Side-chain changes in a minibinder against an acetolactate synthase subunit

The target is the acetolactate synthase small subunit from Belliella, or possibly one domain of it.

Target sequence: MNRYTILIYTENFIGILNRITIIFTRRGINIDALTASESRLDGIHKITIECTVTEDQIIQLVKQIEKITDVIKAYYFKDTEVVYQEIALYKLPIDSLDASLEKVIRQYNAHIIAAEKEFVVVEFTGHKEDTQALLETLKPYSLLEFSRSGRVAIAKPRFSVSEYLNHQTL

Starting minibinder sequence: GLEEIVNKTLRQIEQAKTEEDLQKVLKDFLRDFDEFLGTEEAKKISAYALRNVAGNTIVEIAEHQ

Computed backbone of the complex, before any changes:
Amino acid sequence: MNRYTILIYTENFIGILNRITIIFTRRGINIDALTASESRLDGIHKITIECTVTEDQIIQLVKQIEKITDVIKAYYFKDTEVVYQEIALYKLPIDSLDASLEKVIRQYNAHIIAAEKEFVVVEFTGHKEDTQALLETLKPYSLLEFSRSGRVAIAKPRFSVSEYLNHQTL
Amino acid sequence: GLEEIVNKTLRQIEQAKTEEDLQKVLKDFLRDFDEFLGTEEAKKISAYALRNVAGNTIVEIAEHQ
Repeated sequence: MNRYTILIYTENFIGILNRITIIFTRRGINIDALTASESRLDGIHKITIECTVTEDQIIQLVKQIEKITDVIKAYYFKDTEVVYQEIALYKLPIDSLDASLEKVIRQYNAHIIAAEKEFVVVEFTGHKEDTQALLETLKPYSLLEFSRSGRVAIAKPRFSVSEYLNHQTL
Repeated sequence: GLEEIVNKTLRQIEQAKTEEDLQKVLKDFLRDFDEFLGTEEAKKISAYALRNVAGNTIVEIAEHQ
């Protein structure tokens, strides 16, 4: 079992999410996180999926995703093959904001991004293990709400002409 | 042929300065690739290989700077 990032490039966004998630459901595979966004190129969308599966499962999963008509290409990566982050938001009572909480915020390099009459919101960007560690650290401060984004990831491996020639007999 | 089309596209990506440039690169690639699919050379290549080449090239246009 390994944690994988799947990067999926598609033409049609709305209909495609349903077709992709059905593949996971039919295989009994949980989606740990899903992020969908526009790519830099108009008309092409990028979907990032985090899941924990065996190598055999990820290979078959990606093959099934690539059979979807509107899917341009799908890739899977181990954590070492991507640069990735998530954003987490932590809502805390304003009364909790003391010297010890301020020290925690500084230690994580987190930031207060909102301050209201009754609460503050702290933002931290990092890996899931670190957003989770901060979550546990903040619970004694009467945490009111927690929200975690999906993974945003950029692949380290790059396309090359020689990789074309390795995929299939021409 | 196919390798020539891909190499032309990769050079055009390197020269692109704006998202409008990349949109033109995409349009040119799709036209060139579609024309290639009608050739005798394309018939010698598996559908899987052709899809992989097109998919990887489109992604390179979308992500490369």

All structures and binding outcomes here are computational estimates, and none has been measured.

The first variant makes A62Q in the binder's fourth helix, where the alanine sits against target residues L41 and I44. Swapping in glutamine is predicted to weaken binding, so the starting design remains the parent sequence, the best so far and the base for the next variant. The new complex cannot be modelled reliably, but a longer, polar side chain plausibly fits poorly against this hydrophobic patch.

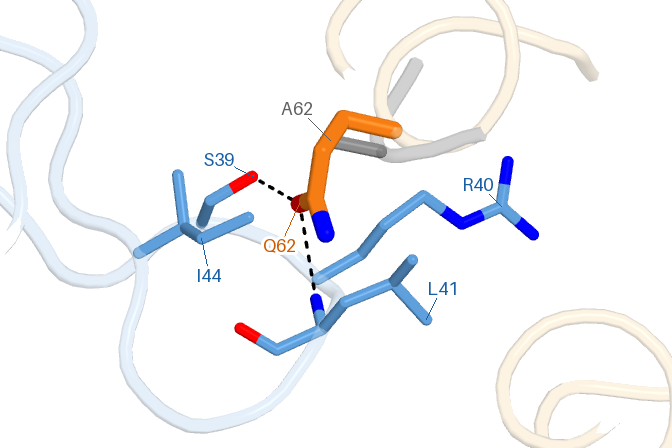
A62Q near target S39, R40, L41 and I44, with the old side chain in gray, the new one in orange and the target residues in blue. The close-ups each come from a single predicted structure, whose polar contacts are dashed; the description keeps to bonds found in a majority of the models.

Next come E3K and Q23Y together. Binder E3, in the first helix, has no steady partner, while Q23, in the second, rests on target L41 and hydrogen-bonds to the backbone of target D42. This variant's predicted affinity is similar to the parent's, and neither substitution is kept. Its pose is too uncertain to show what the new residues do.

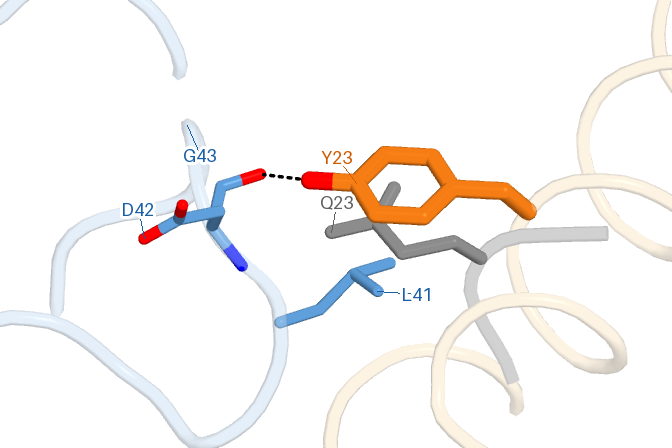
Q23Y beside target L41, D42 and G43.

R51Y replaces a fourth-helix arginine that hydrogen-bonds to the target backbone at E66 and V71. Computed binding is on par with that of the parent sequence, which stays as it is. Tyrosine could hardly reproduce those bonds, and with no dependable structure for the variant, the tolerance goes unexplained.

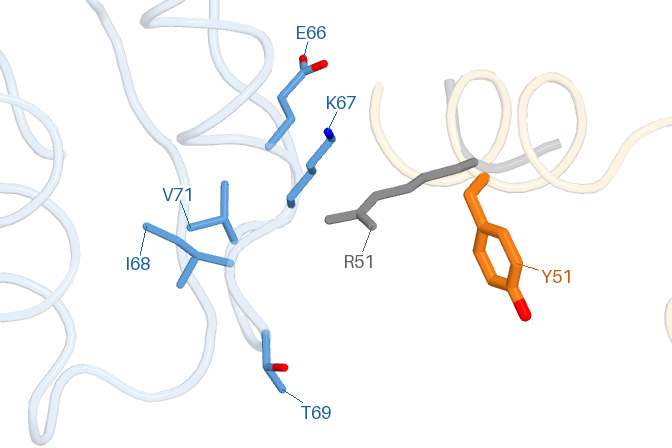
R51Y with target E66, K67, I68, T69 and V71.

I45Y changes a binder loop residue lying against target L170, and its companion N52Y changes a fourth-helix residue that only grazes target K73 and Y164. If you make both, predicted binding stays put, so neither is carried forward. Y45 keeps the L170 contact, and Y52 settles against K73 and Y164. Elsewhere, binder E19 gains a salt bridge to target R40, while binder E60 loses its bridge to target R158 and binder L26 leaves target L41. The gains and losses may simply cancel.

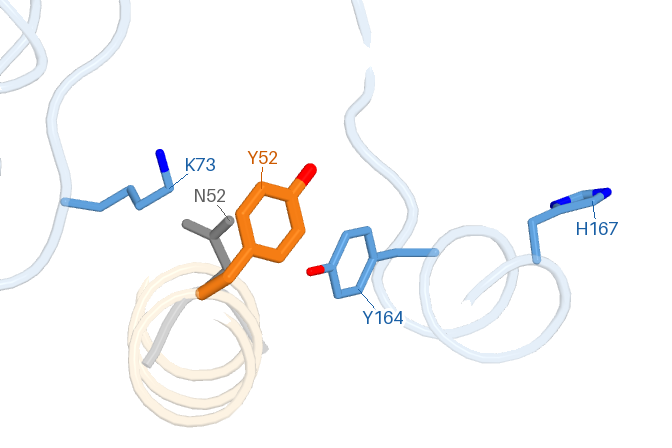
N52Y next to target K73, Y164 and H167.

E60L replaces the fourth-helix glutamate that pairs with target R158. Carrying leucine, the binder is expected to bind much like the parent sequence, and the glutamate stays. L60 only brushes target R158 and F159, and binder I45 loses touch with target L170. The salt bridge seems to add little at this stage, perhaps because pairing charges means giving up favorable interactions with water.

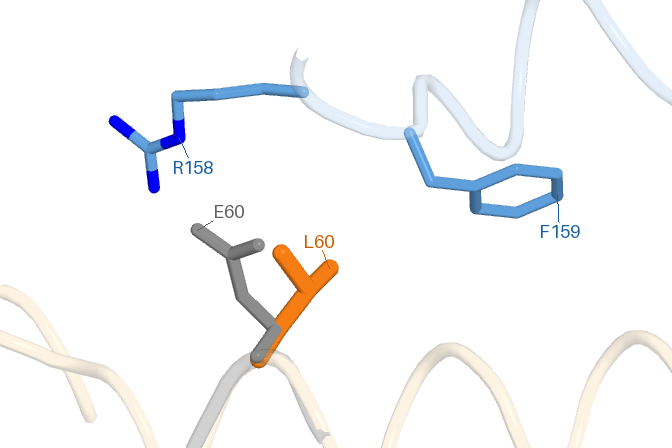
E60L alongside target R158 and F159.

N56R alters a fourth-helix asparagine that hydrogen-bonds to target Y75 and leans on target F159. For this substitution, the model expects binding to rise, and the variant becomes the parent sequence. R56 lies against target K73, V161 and Y164, while binder L10 picks up target V161 and binder V59 and E63 meet target F159. The long side chain's packing probably outweighs the cost of placing its positive charge near K73.

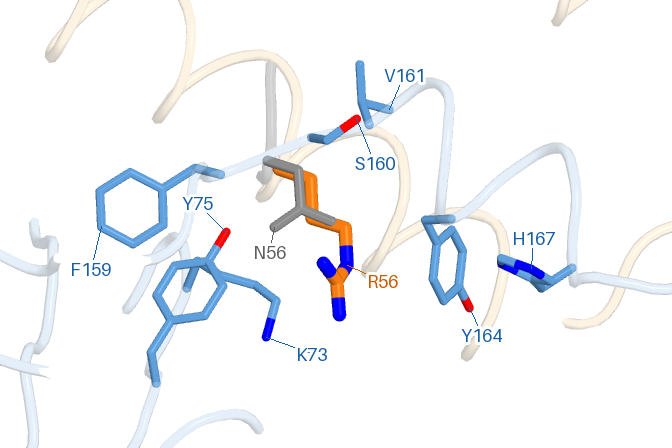
N56R among target K73, Y75, F159, V161 and Y164.

On that background come E3R and A49D. Binder E3 still lacks a steady contact, and A49, in the fourth helix, is barely within reach of target Y164 and L170. Swapping in the pair gives a stronger predicted binder, and both are kept. R3 packs against target L165 and hydrogen-bonds to target N166 and to the backbone of L165 and L170. D49 hydrogen-bonds to target Y164 and rests on L170. Together they appear to secure the target's C-terminal end, despite lost hydrogen bonds around target R40 and D42, but the credit cannot be divided between them.

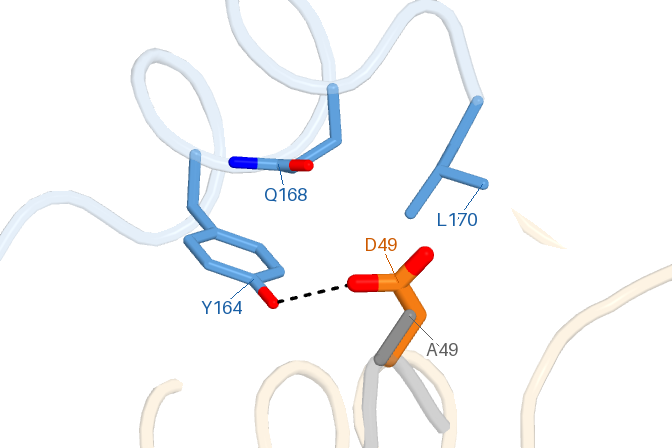
A49D with target Y164, Q168 and L170.

N52Y now returns with I61V, also in the fourth helix. In the parent, N52 contacts target Y164 and I61 contacts target L41. This variant's predicted affinity is far lower, and it is dropped. Y52 meets target K73 and Y164, and V61 still reaches L41, but binder R56 shifts from target Y164 to Y75. The tyrosine may crowd R56, or the smaller valine may pack less well. Since N52Y was tolerated in an earlier pairing and background, neither substitution can be singled out.

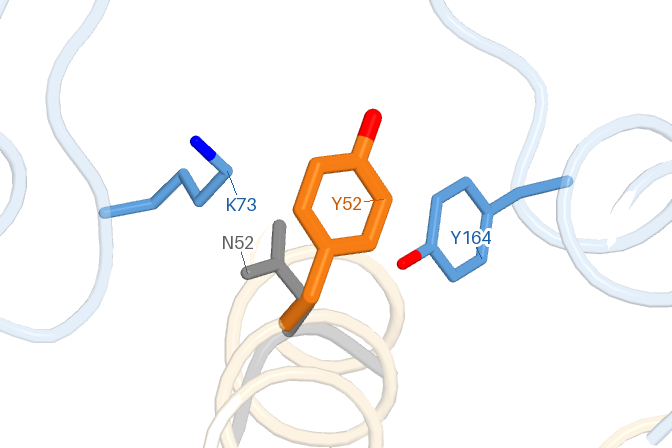
N52Y beside target K73 and Y164.

E19R reverses the charge of a second-helix residue that lightly touches target R40 and L41. Its modelled binding is level with that of the parent sequence, so it is not adopted. R19 forms a salt bridge with target D42 and a hydrogen bond to the backbone of R40, while binder Q65 lets go of target F159. Attractive new polar contacts need not add up to a net gain.

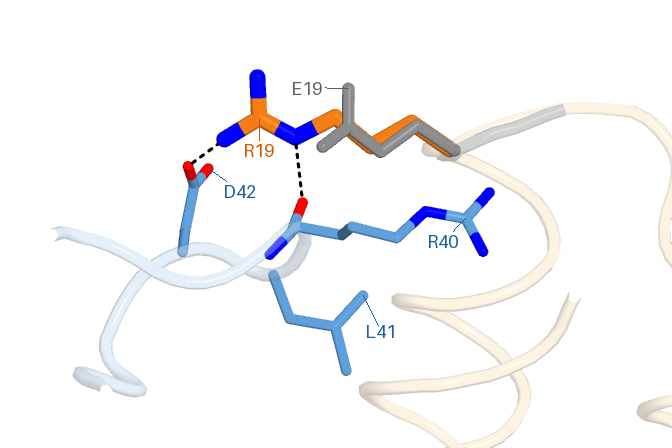
E19R near target R40, L41 and D42.

Y48F and D49F change adjacent residues in the fourth helix. Y48 skims target Y164, whereas D49 hydrogen-bonds to it and touches target L170. If you make both phenylalanine, predicted binding goes down sharply, and the parent is retained. No trustworthy pose emerges. Trading the aspartate's hydrogen bond for a bulky ring is a plausible cause, though removing the hydroxyl of Y48 could also matter.

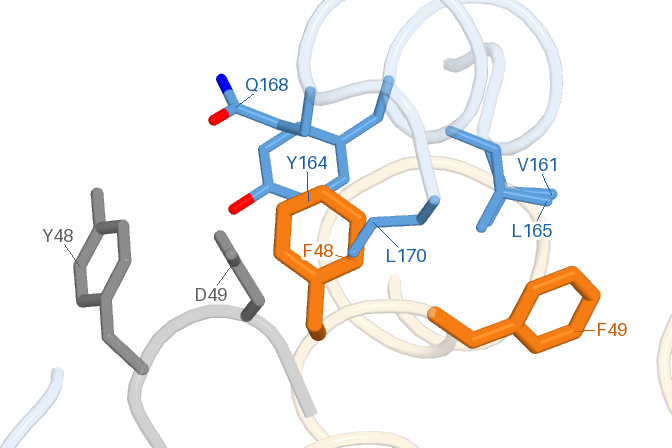
Y48F and D49F laid onto the parent's pose, with target V161, Y164, L165, Q168 and L170.

G55F replaces a fourth-helix glycine that makes only faint contact with target I72 and K73. Carrying phenylalanine, the binder is predicted to be far weaker, so the glycine remains. The variant cannot be placed with confidence. One reading is that the helix passes so close to this target strand that a ring has no room.

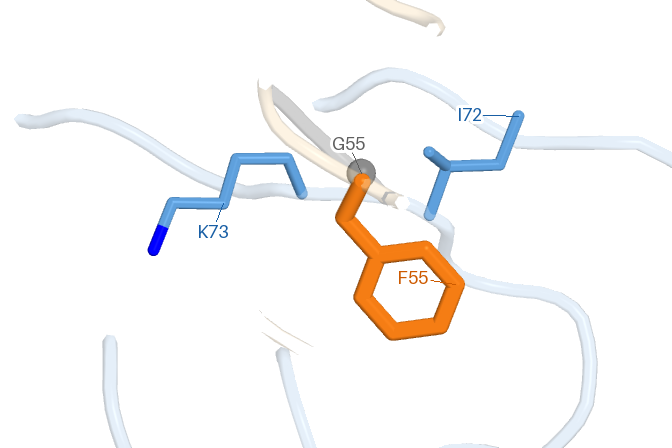
G55F next to target I72 and K73.

R56V shortens the residue lying across target K73, V161 and Y164 and removes its charge. The model expects binding to fall, and the substitution is not kept. V56 still touches K73 and V161 but does not reach Y164, and binder E60 and Q65 lose contact with target F159. Relieving the repulsion with K73 apparently does not repay the lost reach, and valine's branched shape is also less suited to a helix.

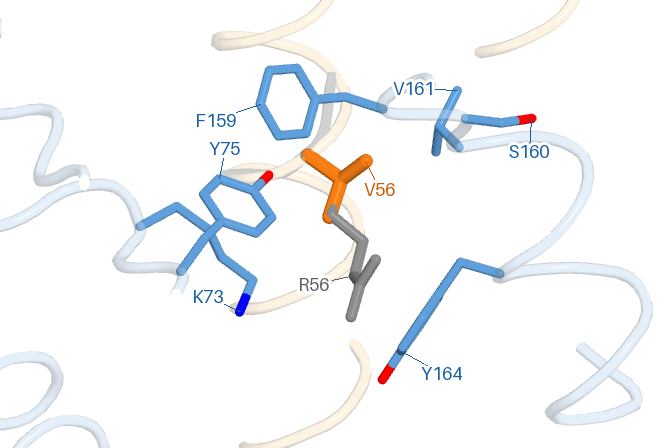
R56V among target K73, Y75, F159, V161 and Y164.

R56M exchanges the same arginine, with the same contacts, for a flexible, uncharged side chain. Swapping in methionine is predicted to strengthen binding, making this the new parent sequence. M56 packs against target K73, F159, V161 and Y164, and binder N52 gains hydrogen bonds to target K73 and Y164, although other binder residues withdraw from F159. Methionine likely preserves the useful reach of arginine without putting like charges together.

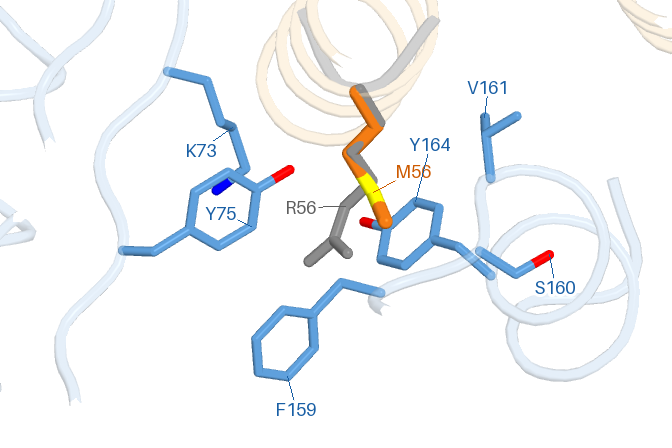
R56M among target K73, Y75, F159, V161 and Y164.

The next variant combines A54R and H64Y. A54, in the fourth helix, has no consistent target contact, and H64, in the binder's terminal loop, just grazes target R40. Predicted affinity is higher, and both substitutions join the parent sequence. R54 forms a salt bridge with target E11, Y64 only brushes target R40 and R158, and binder L26 comes to rest on target I44. The salt bridge is the more visible change, but neither substitution is tested alone.

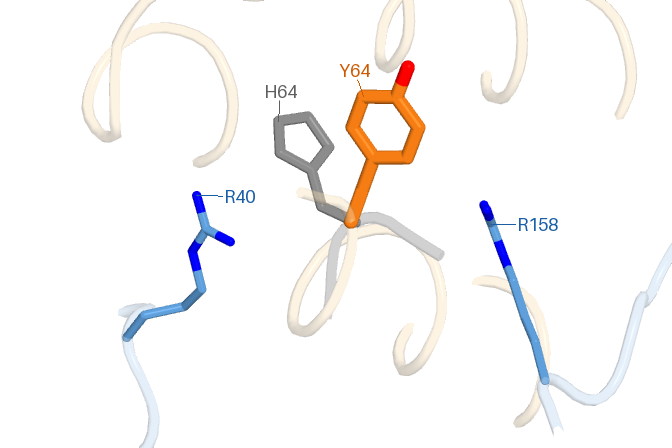
H64Y with target R40 and R158.

M56N restores the starting asparagine where methionine spans target K73, F159, V161 and Y164. Computed binding is weaker than that of the parent sequence, so methionine stays. N56 recovers its hydrogen bond to target Y75 but packs only against V161, and binder N52 loses its bond to target Y164. Together with the other variants here, this suggests that broad packing out to Y164 is worth more than the bond to Y75.

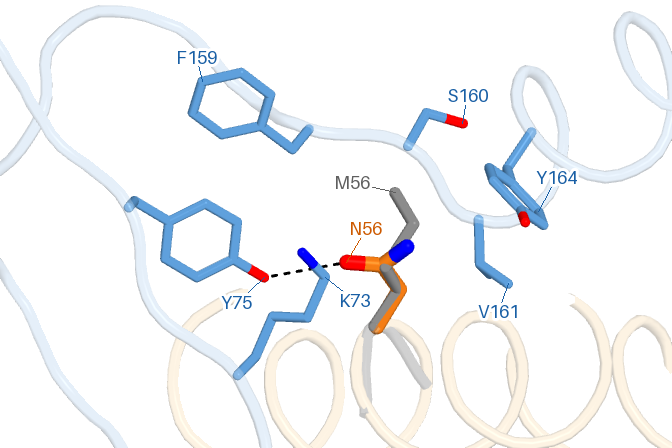
M56N among target K73, Y75, F159, V161 and Y164.

V53Y and E60Y put two tyrosines into the fourth helix. V53 sits against target Y164 and L165, while E60 pairs with target R158 and by now also touches target V161 and hydrogen-bonds to its backbone. If you make both substitutions, predicted binding drops steeply, and the parent is unchanged. Y53 extends to target Q168, but Y60 gives up the glutamate's contacts and merely skims target F159. Binder R3 and D49 lose their hold on target L170, and binder M56 leaves F159. The added bulk may displace the target's tail, and the lost glutamate may contribute too.

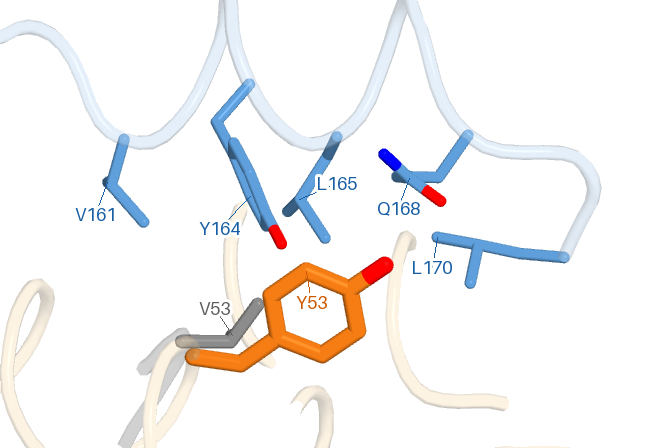
V53Y near target V161, Y164, L165, Q168 and L170.

E60P changes that glutamate alone, with its links to target R158 and V161. Carrying proline, the binder is expected to be weaker, and the variant is set aside. P60 makes no steady contact with the target. Because leucine was tolerated here earlier, the missing salt bridge is probably not the whole explanation. Proline may distort the helix, and the V161 contacts, absent from the starting design, may now count as well.

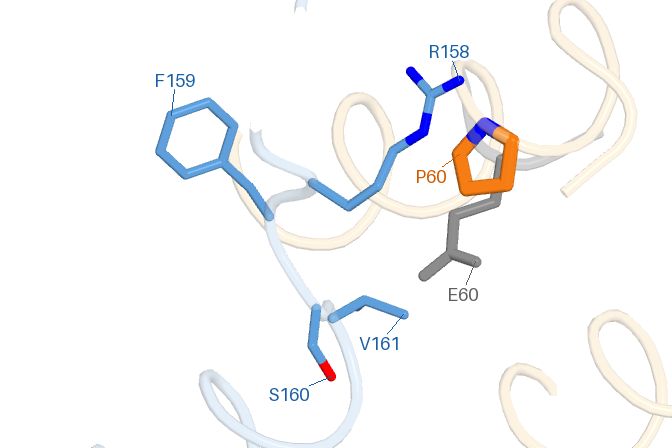
E60P beside target R158, F159, S160 and V161.

The best design overall carries E3R, A49D, A54R, N56M and H64Y relative to the start. It is predicted to bind far better than the starting design, and its interface is modelled with confidence.

Final sequence: GLREIVNKTLRQIEQAKTEEDLQKVLKDFLRDFDEFLGTEEAKKISAYDLRNVRGMTIVEIAEYQ

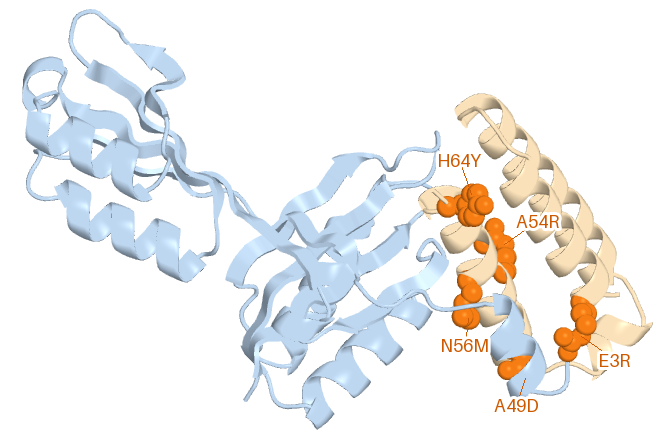
The whole final complex, with the target in pale blue, the binder in pale orange and the side chains that differ from the start as orange spheres.

The predictions favor a binder that engages the target's C-terminal segment, from F159 to L170, together with the strand around K73. The clearest preference is at binder position 56, for a long, uncharged side chain that reaches target Y164. Methionine ranks above arginine, and arginine above valine or asparagine. Arginine at 3 and aspartate at 49 are favored as a pair, both hydrogen-bonding to the target's tail. So are arginine at 54, facing target E11, and tyrosine at 64.

The rest of the modelled interface relies largely on hydrophobic side chains, many of them never varied here. Binder L2, V6, L10 and V53 cover the target helix around V161 and L165, binder I58 and V59 lie on the target's strands, and binder I61 and A62 meet target L41. Binder R51, N52, E60 and E63 add polar contacts.

The predictions favor keeping binder positions 55 and 62 small and avoiding proline at 60. They also argue against the pairs Y48F with D49F, N52Y with I61V, and V53Y with E60Y. Extra aromatic bulk along the binder's fourth helix never improves predicted binding in these variants, even where the ring makes new contacts.